Interviewer: The target is the sterile alpha motif domain-containing DNA processing protein A from Streptococcus: MDNFDIYKLKTAGLTNQQVINVLEYAEIREKELSVKDMAVVSECRNPALFIEKYLQLDDDLLRQEFEKFPSFSILEDVYPWDLSEIYNPPVLLFIKVIWIC

The starting nanobody, numbered sequentially, is: QVQLVESGGGLVQAGGSLRLACIASGRDIRLKISAWFRQAPGKEREFVAAILWLSGIAYYGESVKGRFTISRDNAKNTVYLQMNRLKPEDTAVYFCAASEKYLRHYDDPKEYAFWGQGTQVTVSS

Computed backbone of the complex, before any changes:
């Protein structure tokens, strides 16, 4: 499961914790997860709504937004360790260029 | 540089309960998965349970499903094993194990980098 997959799950309405459930489960499993499997593993409150939103997303349009900035996930070594310890840590971080005057 | 220390072992009657704890200490600990294994005299280490640190998803050996519960407290770097309805065949030295990497073969003791010293659990009939 790559960072675009994580971005898509967030866009479909999963919380950071719900995405972490799916992401960490996928690290142990070898086979690809169906959207139904992801709904169950996420423990989201409204699986039907999540599945509907997920299946309606246009991957090409979503990837255009996703690729505007580089990103890294909570599973990567570059993820700030202290940030992973907070309540409800962000699962995906994007790097933006900041103008310093 | 992770050190694991088990506690909570002891002697208990069949049908009783025990709670084991495993405290992780060290610098820059980034554990991904922790597990309990057990070893009876003359036998190989047997997988008991494993837990993923971020999600809390857990896996169990067939002989303990429904009786044992693994849990973790991220703030305390501690993993617990709640053992209910204990049987004499649960008698063993219980070992805590941990890895800073995800393990597809989480039930294989050779995959784990860090180990505790073990704590004895004895279940009398």
């Amino acid at each position: 499961m790559d960072n675009f997959d994580i971005y898509k799950l967030k866009t479909a309405g999963l919380t950071n914790q719900q995405v972490i459930n799916v992401l960490e489960y996928a690290e142990i499993r070898e086979k690809e997860l169906s959207v139904k499997d992801m709904a169950v593993v996420s423990e989201c409150r409204n699986p039907a709504l999540f599945i509907e939103k997920y299946l309606q997303l246009d991957d090409d349009l979503l990837r255009q937004e996703f690729e505007k900035f580089p990103s890294f996930s909570i599973l990567e070594d570059v993820y700030p360790w202290d940030l992973s310890e907070i309540y409800n840590p962000p699962v995906l971080l994007f790097i933006k260029v900041i103008w310093i005057c | 540089q992770v050190q694991l220390v088990e506690s909570g072992g002891g002697l208990v009657q069949a049908g009783g309960s025990l709670r084991l704890a495993c405290i992780a200490s060290g610098r820059d600990i980034r554990l991904k998965i922790s597990a309990w294994f057990r070893q009876a005299p003359g036998k190989e280490r047997e997988f008991v349970a494993a837990i993923l640190w971020l999600s809390g998803i857990a896996y169990y050996g067939e002989s303990v499903k429904g009786r044992f519960t693994i849990s973790r407290d991220n703030a305390k770097n501690t993993v617990y094993l709640q053992m209910n309805r204990l049987k004499p065949e649960d008698t063993a030295v219980y070992f805590c194990a941990a890895s800073e990497k995800y393990l597809r073969h989480y039930d294989d003791p050779k995959e784990y980098a860090f180990w505790g010293q073990g704590t004895q659990v004895t279940v009398s009939s």

Designer: All structures and binding outcomes here are computed, and none comes from an assay.

Interviewer: What happens with the nanobody mutations R30D and S55R?

Designer: Predicted binding is greatly reduced, and the mutant finds no reliable pose. R30 in CDR1 rests on target W81, while S55 in CDR2 packs against target N21 and E24, hydrogen-bonding to E24 through both backbone and side chain. Arginine may be too large for that spot, though either mutation could be responsible.

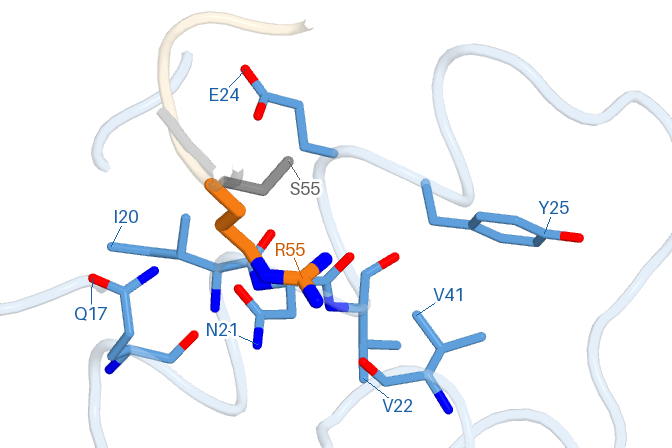
S55R, overlaid on the earlier pose near target N21 and E24, with the old side chain gray, the new one orange and target residues blue. In every panel, a dashed line is a polar contact in that particular model; a bond that most other predictions lack is treated as absent in the text.

Interviewer: And I29L with L52F?

Designer: Predicted affinity falls sharply, with no dependable placement. I29 in CDR1 makes a backbone hydrogen bond to target W81, and L52 in CDR2 lies against target E24 and I28. A rigid ring may fit there less well than leucine.

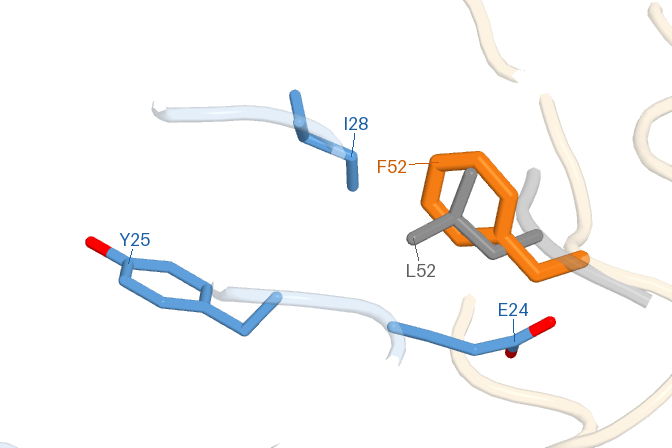
L52F beside target E24, Y25 and I28.

Interviewer: What about I29T and Y59M?

Designer: Predicted binding is improved, so this becomes the incumbent. Y59 in CDR2 only grazes target Y25 and I28, whereas flexible, nonpolar methionine settles onto I28. That may outweigh T29's fainter contact with target W81 and the loss of nanobody R104's packing on target E30.

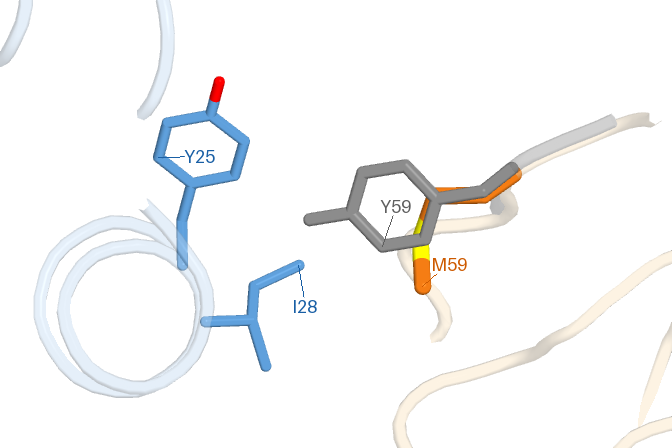
Y59M with target Y25 and I28.

Interviewer: How do L54F and I57R, both in CDR2, compare with that?

Designer: Predicted affinity falls. F54 keeps leucine's contacts with target E24 and I74 and adds L75, whose backbone also gains a hydrogen bond from nanobody K32. R57 stays on target Y25 but gives up isoleucine's packing on N21. These contacts don't clearly explain the drop.

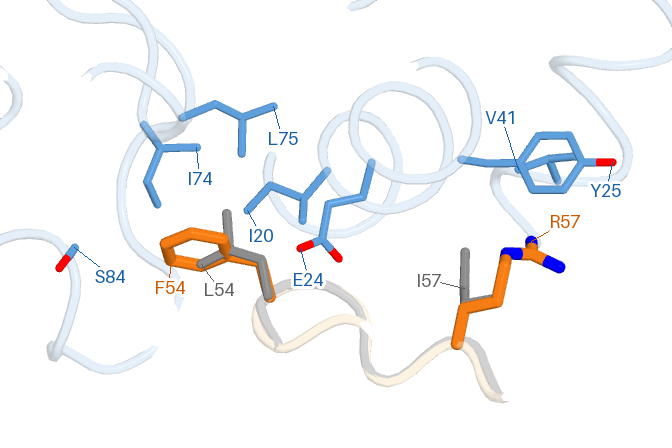
L54F and I57R among target E24, Y25, I74 and L75.

Interviewer: What if S55R is paired with Y106L?

Designer: The result is a large reduction in predicted binding and no trustworthy pose. S55's hydrogen-bonding hydroxyl goes again, along with the CDR3 ring that covers target I28. Two failures with S55R cast suspicion on it without isolating it.

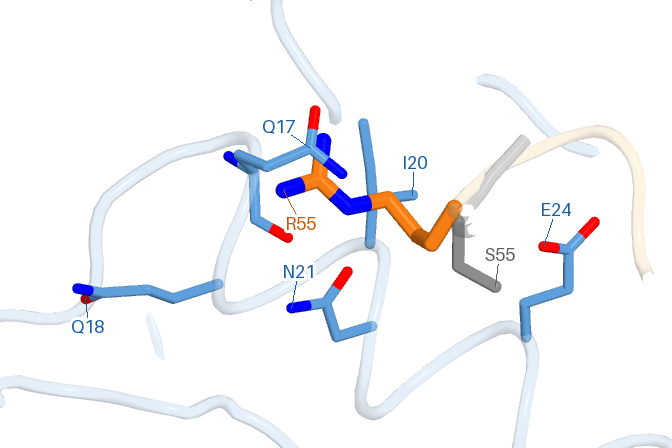
S55R superimposed on the earlier pose, near target I20, N21 and E24.

Interviewer: How about L54I and G56V?

Designer: Predicted binding is reduced. I54 keeps its hold on target E24 but trades I74 for I20, and V56, like glycine, only brushes E24. Nanobody K32 gains a bond to target L75's backbone. Beta-branched side chains may suit this stretch of CDR2 poorly.

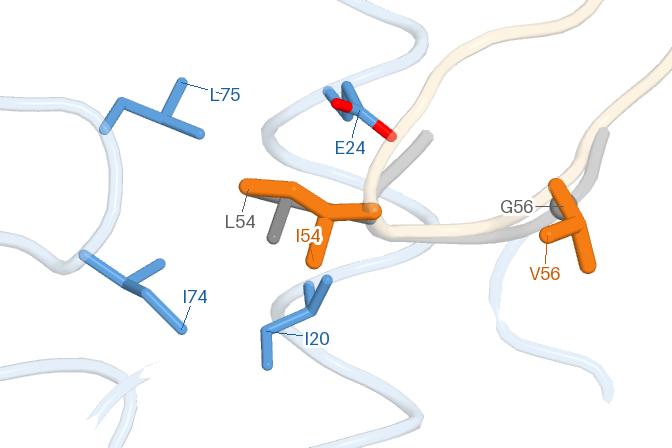
L54I and G56V near target I20, E24 and I74.

Interviewer: And R30N with L52Y?

Designer: Predicted affinity drops steeply, and the pose becomes uncertain. In the incumbent, R30 bonds to target D77's backbone and lies on W81, a reach asparagine probably lacks. Tyrosine also brings another ring into L52's place against target E24 and I28.

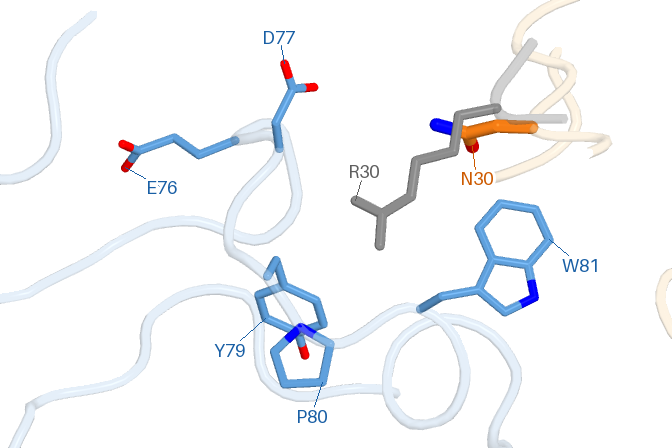
R30N beside target D77, Y79 and W81.

Interviewer: What do L54H and R104L do?

Designer: They greatly reduce predicted binding, leaving no credible arrangement. Histidine puts a polar ring where L54 meets target E24 and I74. R104 in CDR3 packs on target I28 near the like-charged R29, but any relief from removing its charge is not enough to rescue the pair.

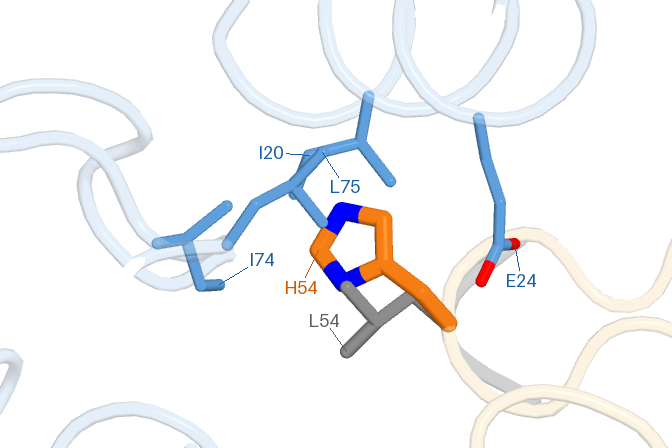
L54H laid onto the earlier pose, with target E24, I74 and L75.

Interviewer: Then S55P and L103R?

Designer: Predicted binding is much reduced, with no settled pose. Proline has neither a hydroxyl nor a backbone NH, so it probably cannot reproduce S55's bonds to target E24. L103 in CDR3 only skims target I28, and arginine's effect there is unclear.

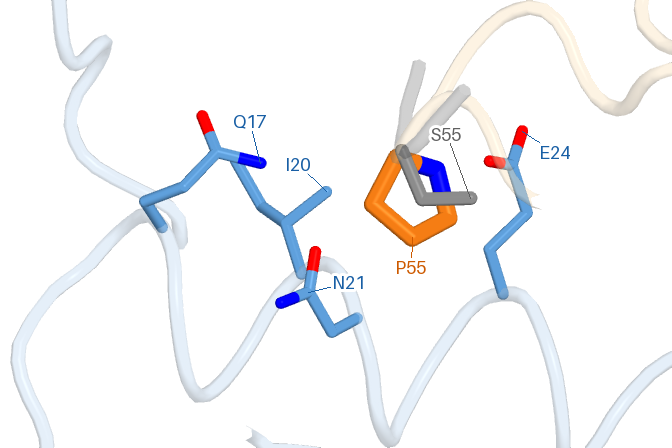
S55P placed on the earlier pose near target N21 and E24.

Interviewer: What about L54F with G56F?

Designer: Predicted affinity rises, giving a new incumbent. F54 keeps its contacts with target E24 and I74, spreads onto L75, W81 and S84, and adds a backbone hydrogen bond to Q17. Nanobody W53 now bonds to target E24 and E85, and nanobody R30 packs on target D77. F56 hardly meets E24, so it may act by reshaping the loop.

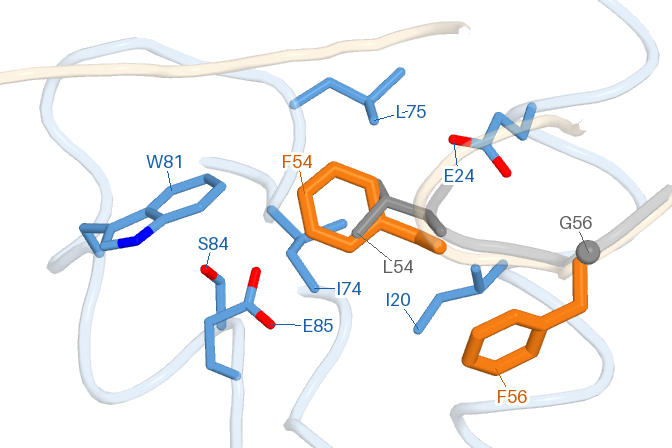
L54F and G56F with target E24, I74, L75, W81 and S84.

Interviewer: How do S55N and R104K fare?

Designer: Predicted affinity falls a long way, and no convincing pose emerges. S55 now sits against target I20, N21 and E24, where even asparagine may be too big. R104 hydrogen-bonds to target R29's backbone, which lysine may not manage despite having the same charge.

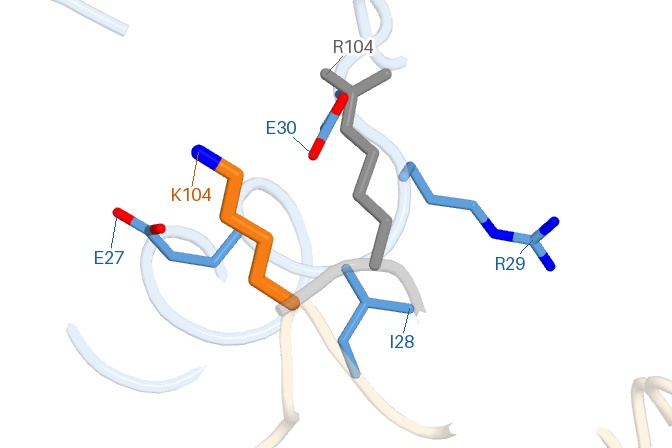
R104K near target I28, R29 and E30.

Interviewer: And D28E with I57R?

Designer: Predicted binding is improved, and both mutations enter the incumbent. D28 in CDR1 has no stable contact, but the longer glutamate reaches target W81. R57 leaves target N21, stays on Y25 and hydrogen-bonds to V41's backbone. That bond is absent from the earlier I57R mutant, so arginine's value may depend on its surroundings.

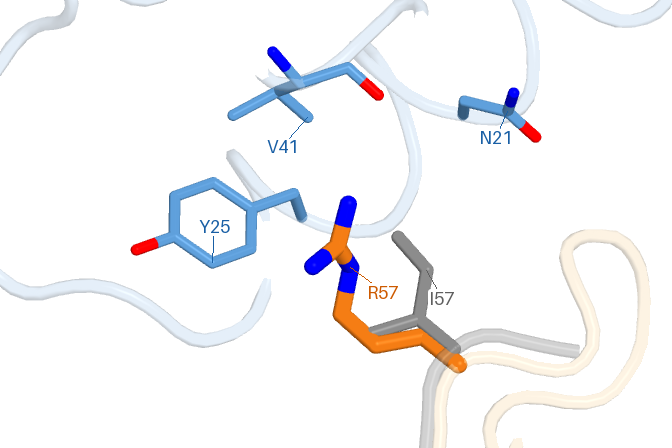
I57R with target N21, Y25 and V41.

Interviewer: What follows from T29S and L52V?

Designer: A large fall in predicted affinity, with no reliable pose. T29 makes a backbone bond to target W81, and losing its methyl group could loosen CDR1. Valine may be too short to span target E24 and I28 as L52 does.

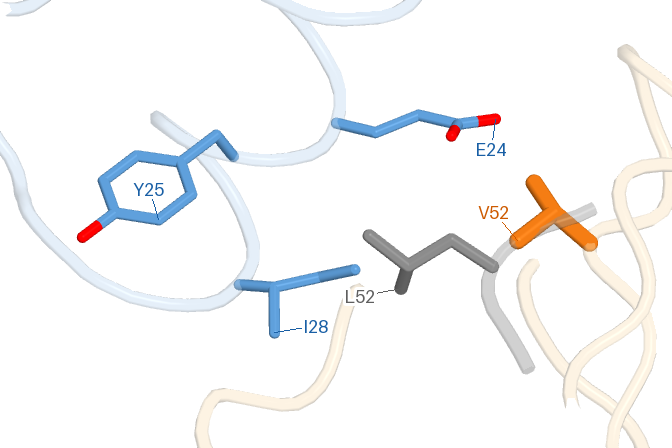
L52V beside target E24, Y25 and I28.

Interviewer: Suppose K32V accompanies R104K?

Designer: Predicted binding is sharply reduced. K32 in CDR1 packs on target L75, while valine merely grazes E24. K104 touches target I28, R29 and E30 but lacks arginine's bond to R29's backbone. Nanobody T29 and R30 also lose their bonds to target W81 and D77, suggesting that CDR1 slips.

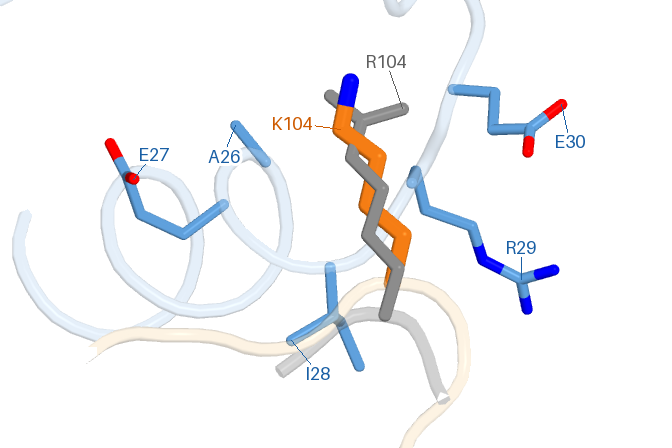
R104K alongside target E27, I28, R29 and E30.

Interviewer: What about E28W and R57V?

Designer: Predicted affinity falls heavily. W28 still lies on target W81, but V57 loses Y25 and V41 and has no lasting contact. Nanobody T29 swaps its bond to target W81 for packing, and nanobody R30 swaps its bonds to the backbone of target D77 and Y79 for a salt bridge with D77. These gains apparently fail to cover the losses.

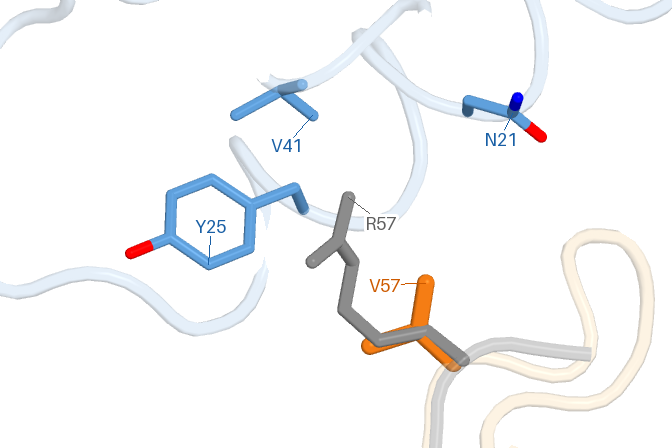
R57V near target N21, Y25 and V41.

Interviewer: And L52V with Y106F?

Designer: Predicted binding is again greatly reduced, and the placement is uncertain. Both original residues pack on target I28. Y106F removes only a hydroxyl, so the shortening at 52 seems the likelier cause, though neither mutation appears alone.

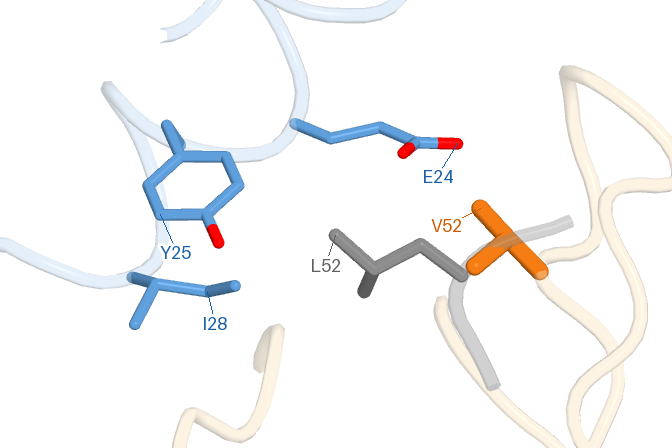
L52V shown with target E24, Y25 and I28.

Interviewer: How about K32R and F54L?

Designer: Predicted binding is essentially unchanged, so the incumbent stays. R32 keeps lysine's packing on target L75 and adds a bond to its backbone. L54 retains the backbone bonds to target Q17 and E24, losing L75 and S84 but gaining I20. The changes may offset each other, or both may be nearly neutral.

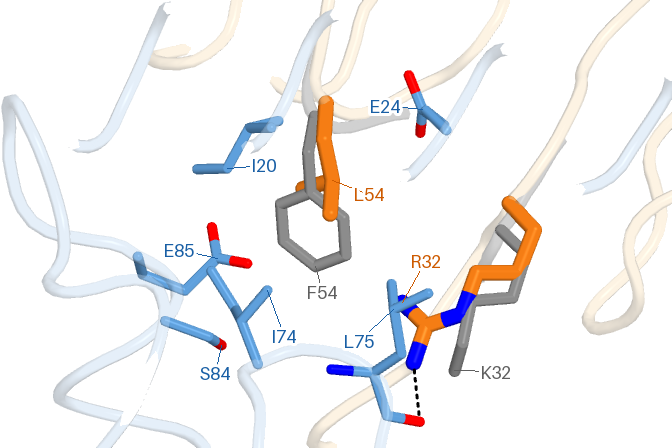
F54L and K32R among target I20, E24, I74 and L75.

Interviewer: And F54Y with Y102I?

Designer: Predicted affinity falls markedly. Y54 loses contact with target S84. In CDR3, I102 keeps tyrosine's packing on target E24, E27, I28 and L75 but cannot supply its hydrogen bond to E24. Nanobody W53 also loses its bond to E24, while nanobody R30 and M59 stop packing on target D77 and I28. Weaker anchoring at E24 is a plausible cause.

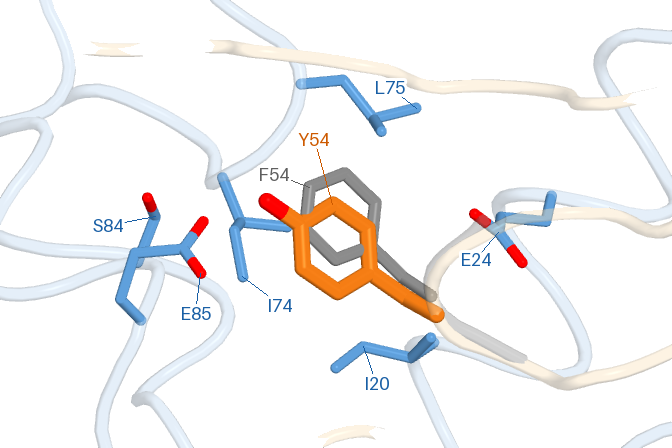
F54Y with target E24, I74, L75 and S84.

Interviewer: Which design comes out best overall?

Designer: The one carrying D28E, I29T, L54F, G56F, I57R and Y59M. Its predicted binding is greatly improved over the start, and its interface is modelled with confidence. Its sequence is: QVQLVESGGGLVQAGGSLRLACIASGRETRLKISAWFRQAPGKEREFVAAILWFSFRAMYGESVKGRFTISRDNAKNTVYLQMNRLKPEDTAVYFCAASEKYLRHYDDPKEYAFWGQGTQVTVSS

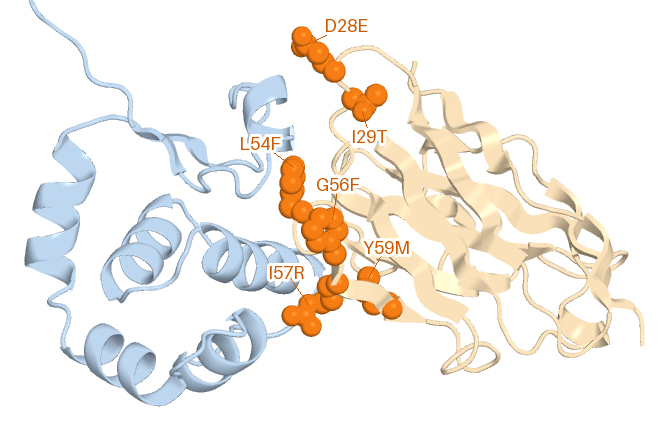
The whole final complex, with the target pale blue, the nanobody pale orange and side chains that differ from the start as orange spheres.

Interviewer: What does this target want from a binder?

Designer: The predictions favor surrounding target E24 with hydrogen bonds, from the backbones of nanobody W53, F54 and S55 and the side chains of S55 and Y102. They favor covering target I28 with nanobody L52, M59, R104 and Y106, and meeting target W81 with CDR1's E28, T29 and R30. Arginines at nanobody 30, 57 and 104 reach the target's backbone. Position 54 suits phenylalanine or leucine against target I74, and position 32 suits lysine or arginine against target L75.

They disfavor replacing the small S55, putting rings or valine at 52, shortening R30, R57 or R104, and removing Y102's hydroxyl. Because the mutations all come in pairs, each of these preferences is an inference.